User: The target is a 4'-phosphopantetheinyl transferase domain-containing protein from Pneumocystis.

Target sequence: MIRGIGIDIVCTNRIIKIFERRRTFVEKFCKRILRIDEQNTRPDLNDKNRLIFWICTRWAAKEAAFKAINFKQKLRWKDIQICKYENNQPYIQLWNKGKQAEQMKLSISHDGDYVIAFVIW

Starting minibinder: MTLEEKLEEARKMAEEIRKEEDDKERLRKFINLVRYLDAKGVFPPEIYEIRNELFEAMVDLDDEQKRKEAEKQFIKLTQLLSQ

Advisor: All structures and binding effects described here are computed by a model, not measured in a laboratory.

User: What do the binder mutations K40E and D60M do?

Advisor: K40, in helix 2, hydrogen-bonds to target N70, while D60, in helix 3, forms salt bridges with target R22 and K28. Predicted binding is essentially unchanged, so the starting design remains the parent. M60 rests against target F25 and K28, while E40 keeps only part of the N70 contact, so a gain and a loss may cancel.

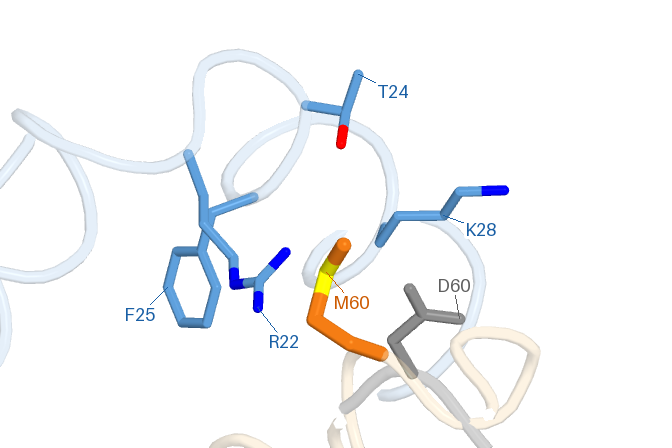
D60M beside target R22, F25 and K28, with the old side chain gray, the new one orange and target residues blue. Throughout, dashed lines are the polar contacts of just the one model drawn; the discussion ignores those that don't recur across predictions.

User: What about Y48V, R51T and E56P?

Advisor: In helix 3, Y48 hydrogen-bonds to the target's I9 backbone, R51 pairs with target D8 and E63, and E56 with target R21 and R22. This variant is expected to reduce affinity sharply and is dropped. The binder cannot be placed reliably, but lost salt bridges and a proline within a helix are plausible causes.

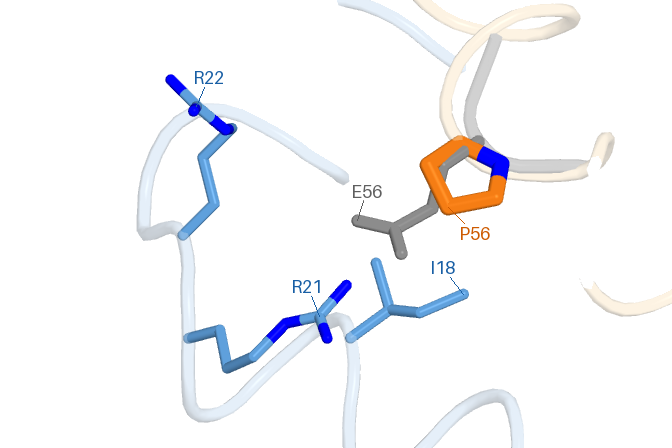
E56P beside target I18, R21 and R22.

User: And D60M alone?

Advisor: Giving up D60's salt bridges to target R22 and K28 is predicted to improve binding, and this variant becomes the parent. M60 again lies against target F25 and K28, suggesting that nonpolar contact is worth more here than charge pairing. K40E probably masked that benefit earlier.

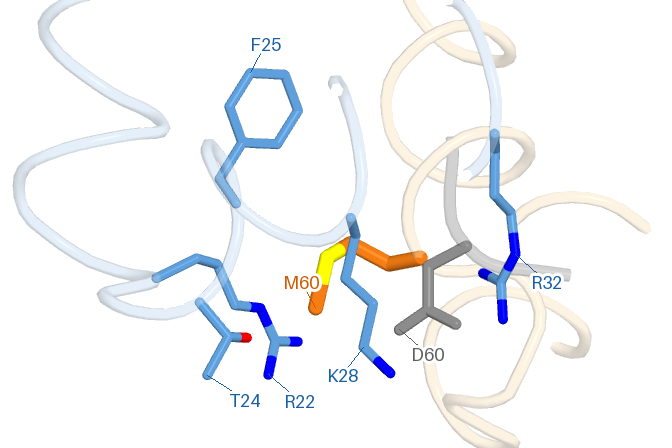
D60M among target R22, F25, K28 and R32.

User: How do N52Y and L61G fare?

Advisor: N52, in helix 3, touches target R14 and W59, and loop residue L61 touches target R32. The pair is expected to enhance affinity and is carried forward. Y52 keeps those neighbors and hydrogen-bonds to the target's C11 backbone, while G61's backbone bonds to R32. Tyrosine's reach or glycine's flexibility could be responsible.

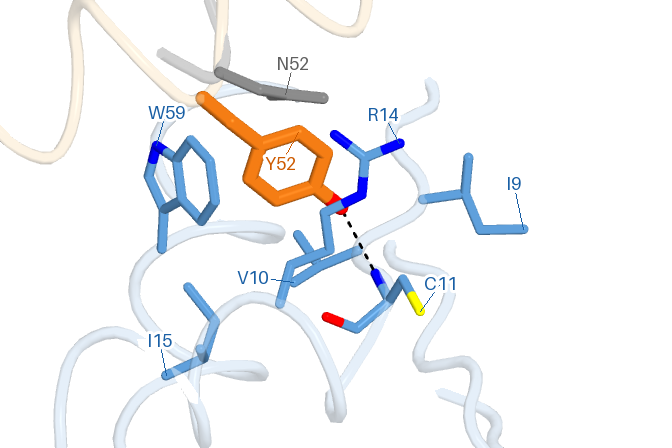
N52Y near target C11, R14 and W59.

User: What happens with F30V, D38Q and Y48Q?

Advisor: In helix 2, F30 has no stable target contact, and D38 pairs with target K67 near the negative target D8. Y48 rests on target I9. The set is predicted to improve binding, giving a new parent. Q38 hydrogen-bonds to K67, Q48 grazes target R14, and V30 stays off the interface. These contacts do not clearly explain the gain.

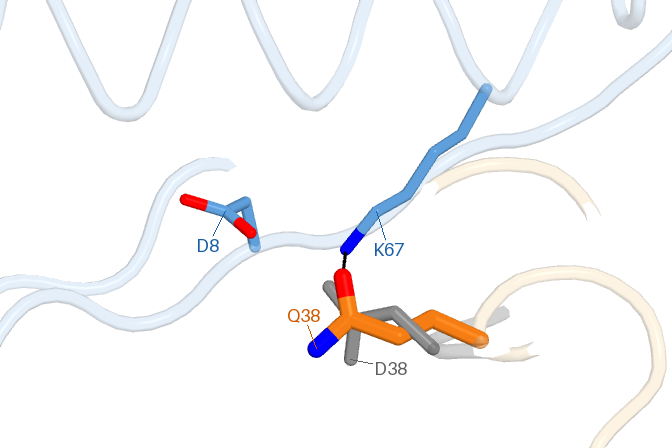
D38Q near target D8 and K67.

User: And Q38G with Y52Q?

Advisor: Q38 holds target K67, and Y52 reaches target C11, R14, I15 and W59. Replacing both is expected to reduce affinity, so the parent stays. G38 loses contact and Q52 engages only R14, so the smaller side chains probably cover too little surface.

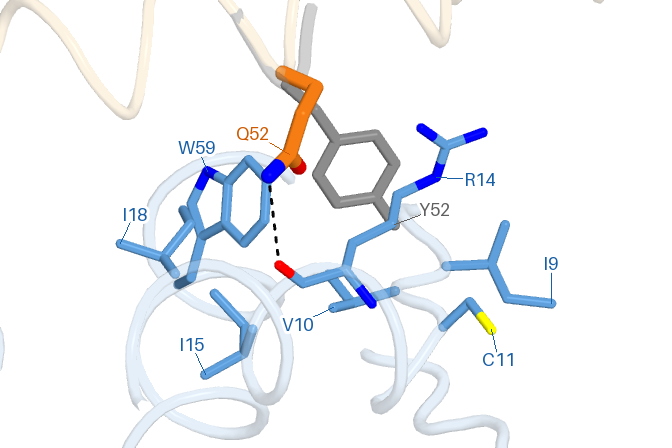
Y52Q beside target C11, R14, I15 and W59.

User: What do I31M, Q38D and P45N do?

Advisor: I31 in helix 2 and P45 in helix 3 make no lasting target contact, while Q38 bonds to target K67. Together the mutations are predicted to improve binding, and all are kept. M31 reaches target W77, D38 regains its K67 salt bridge, and N45 remains unengaged. Methionine against an aromatic ring may help, though its share is not isolated.

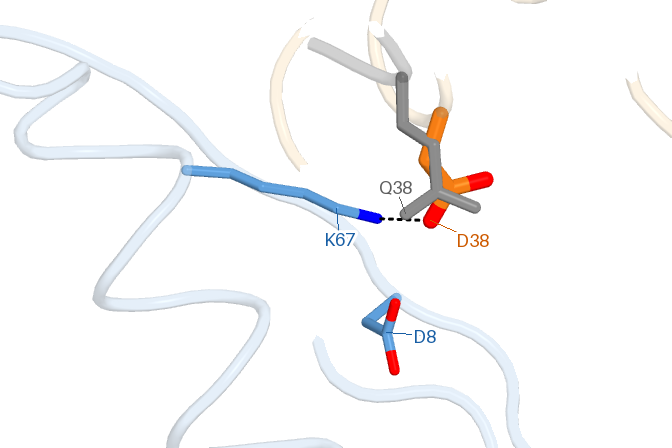
Q38D near target D8 and K67.

User: Does G61E matter?

Advisor: The loop's G61 hydrogen-bonds to target R32 through its backbone. Expected affinity stays about level, and the parent is retained. E61 keeps that bond and adds a salt bridge to target R22, perhaps too exposed to water to contribute much.

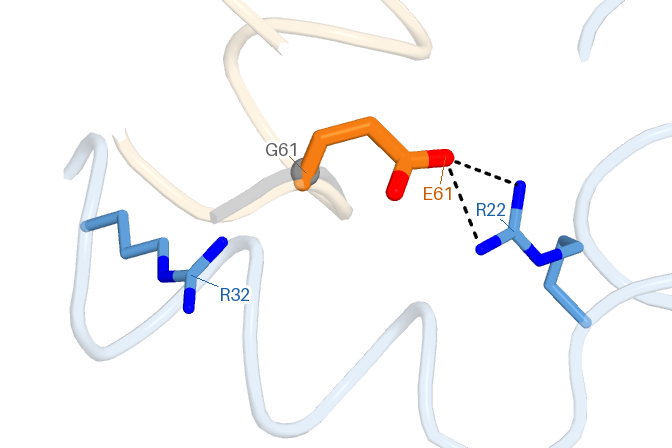
G61E near target R22 and R32.

User: How about M13F and Y52K?

Advisor: M13, in helix 1, touches target F71, and Y52 sits against target C11, R14, I15 and W59. The variant is predicted to impair binding and is set aside. F13 still meets F71, but K52 retains only R14, a fellow positive charge. Repulsion and lost ring packing are the likely costs.

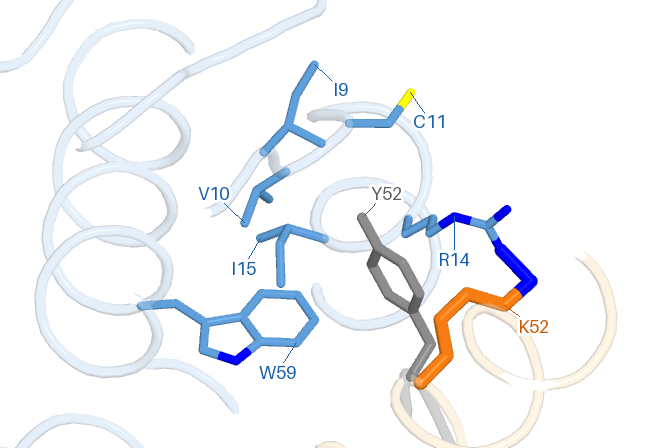
Y52K beside target C11, R14, I15 and W59.

User: What about E49A with F55Y?

Advisor: In helix 3, E49 pairs with target R14, and F55 nestles among target I15, F25, F29 and W59. These mutations are expected to reduce affinity, so neither is kept. A49 loses the salt bridge, while Y55 contacts target W59 and W77 and hydrogen-bonds to target E63. Its hydroxyl may draw the ring out of the hydrophobic patch.

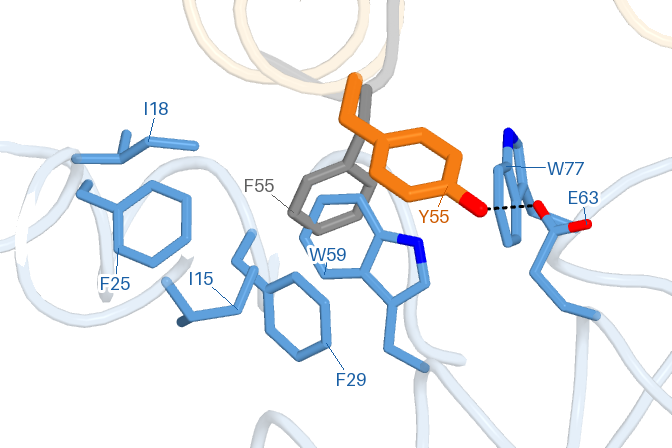
F55Y among target I15, F25, F29, W59 and E63.

User: And E25W, R28D and F55V?

Advisor: E25 and R28, in helix 2, both meet target K74, and F55 fills the hydrophobic patch. The combination is predicted to impair binding, leaving the parent in place. W25 leans on K74 and D28 pairs with target R76, but V55 reaches only target W59. Valine is probably too small, although the other mutations may contribute.

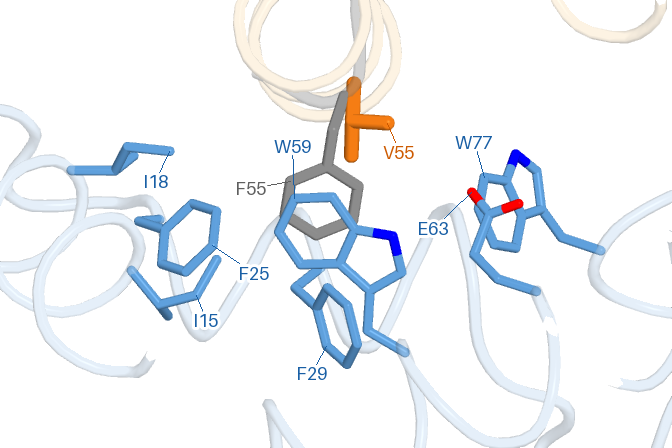
F55V among target I15, F25, F29 and W59.

User: What follows from E25A, R51Y and D62Q?

Advisor: E25 pairs with target K74, and loop residue D62 skims target R32. R51 forms a salt bridge with target D8, bonds to the target's I9 backbone and touches target W59. The variant is expected to reduce affinity greatly and is discarded. A25 and Q62 make no stable contact, Y51 bonds to target W59 and E63, and binder Y52 loses target C11 and I15. The bulky ring may unsettle its neighbor as well as sacrificing the D8 pairing.

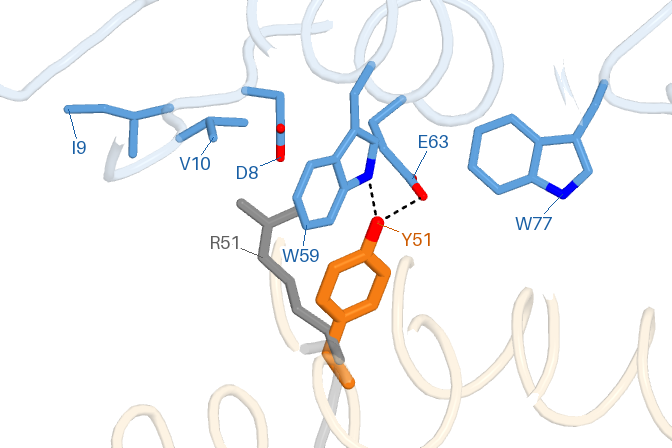
R51Y near target D8, I9, W59 and E63.

User: How do Y52F, M60E and G61T fare?

Advisor: Y52 bonds to target C11, M60 lies against target R22, T24, F25 and K28, and G61 bonds to target R32. This set is predicted to impair binding severely, and the parent stands. The binder shifts, and F52 touches only target R14. E60 makes polar contacts, including a K28 salt bridge, and T61 keeps the backbone bond. Losing the tyrosine hydroxyl and methionine packing may both matter.

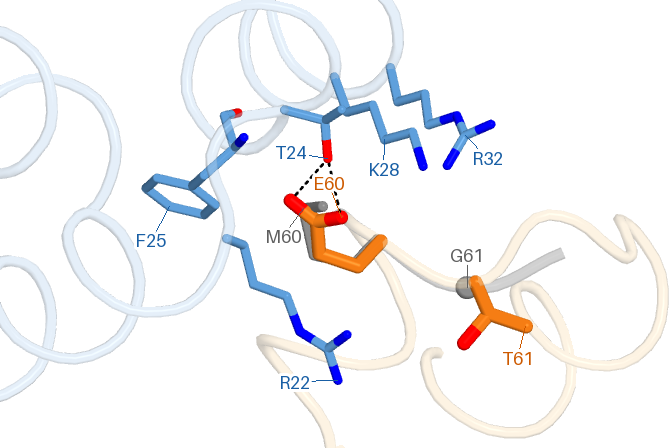
M60E and G61T beside target T24, F25, K28 and R32.

User: And R35T with M58W?

Advisor: R35, in helix 2, pairs with target E63 and lies along target F66 and F71, while M58, in helix 3, touches target W77. The pair is expected to reduce affinity and is not adopted. T35 reaches only target K67 and F71, and W58 merely brushes target R32. Threonine may be too short, and tryptophan too bulky.

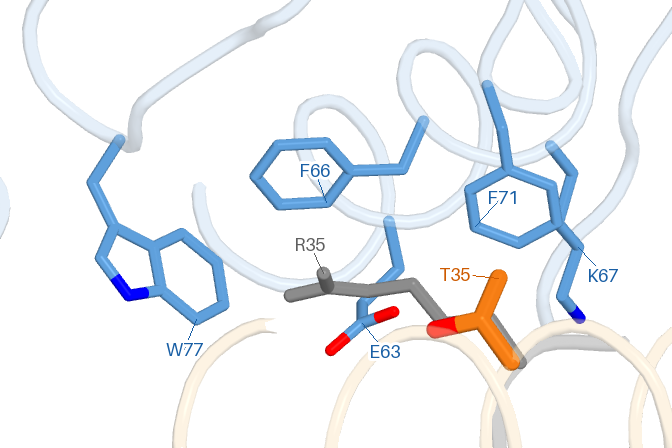
R35T near target E63, F66, K67 and F71.

User: What does E49F do?

Advisor: It removes E49's salt bridge to target R14. Predicted binding hardly moves, so the parent is unchanged. F49 only grazes R14. The bridge therefore seems dispensable, which points to F55Y as the likelier cost when it accompanied E49A.

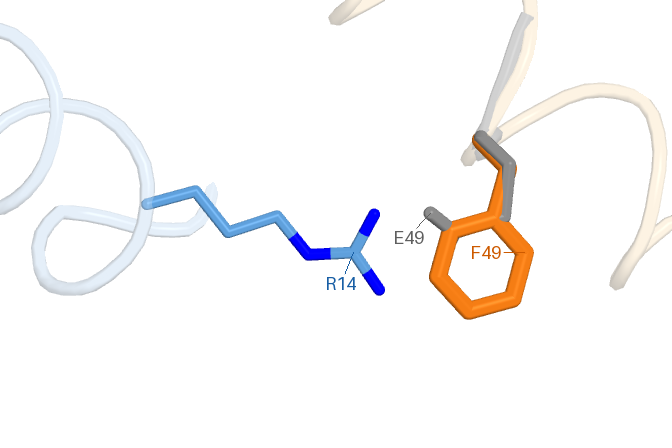
E49F beside target R14.

User: What about R51E?

Advisor: R51 engages target D8, I9 and W59. Reversing its charge is predicted to impair binding, so arginine stays. E51 still touches W59 but loses the I9 bond and sits near the acidic target D8 and E63, which probably repel it.

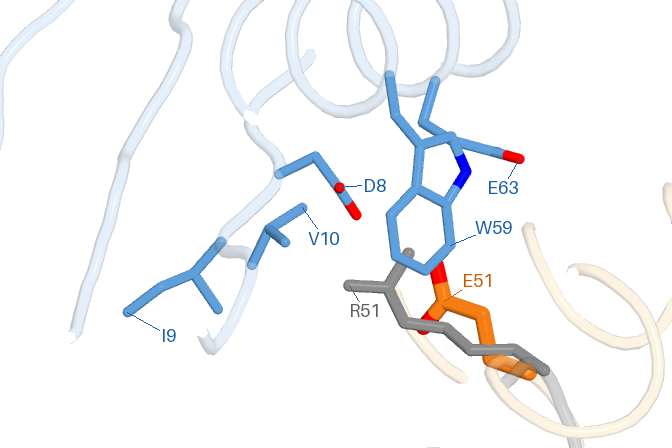
R51E near target D8, I9, W59 and E63.

User: Which design is best overall?

Advisor: The one carrying F30V, I31M, P45N, Y48Q, N52Y, D60M and L61G, with position 38 back to aspartate. Together these are expected to enhance affinity greatly over the start, and the interface is modelled with confidence.

Final sequence: MTLEEKLEEARKMAEEIRKEEDDKERLRKVMNLVRYLDAKGVFPNEIQEIRYELFEAMVMGDDEQKRKEAEKQFIKLTQLLSQ

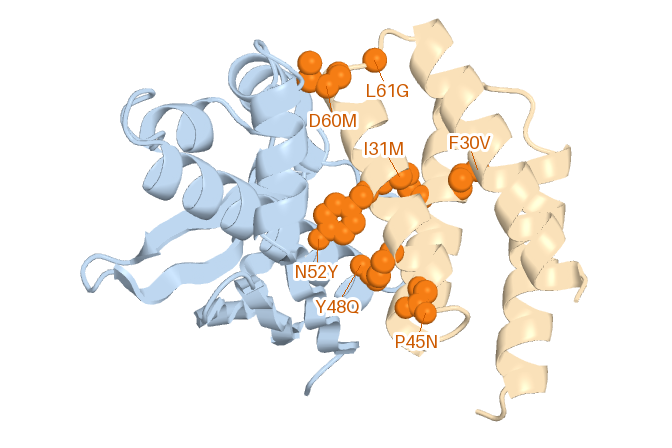
The final complex, with the target pale blue, the binder pale orange and side chains that differ from the start as orange spheres.

User: What does this target want from a binder?

Advisor: The predictions favor a hydrophobic face on binder helix 3: phenylalanine at 55 among target I15, F25, F29 and W59, with V59 and a methionine at 60 against target F25 and K28. Nearby, they favor arginine at 51 for target D8 and I9, and tyrosine at 52, which combines ring packing with a bond to the target's C11 backbone. Single mutations support the choices at 51 and 60, while those at 52 and 55 are inferred from combinations.

More tentatively, they favor a long, positive binder R35 across target E63, F66 and F71, and flexible methionines at binder 31 and 58 against target W77. Binder positions 49 and 61 each tolerate a substitution.

The predictions argue against an acidic or aromatic residue at binder 51, lysine, glutamine or phenylalanine at 52, valine or tyrosine at 55, and proline in the middle of helix 3. They also disfavor an acid at 60, despite the positive target residues around it.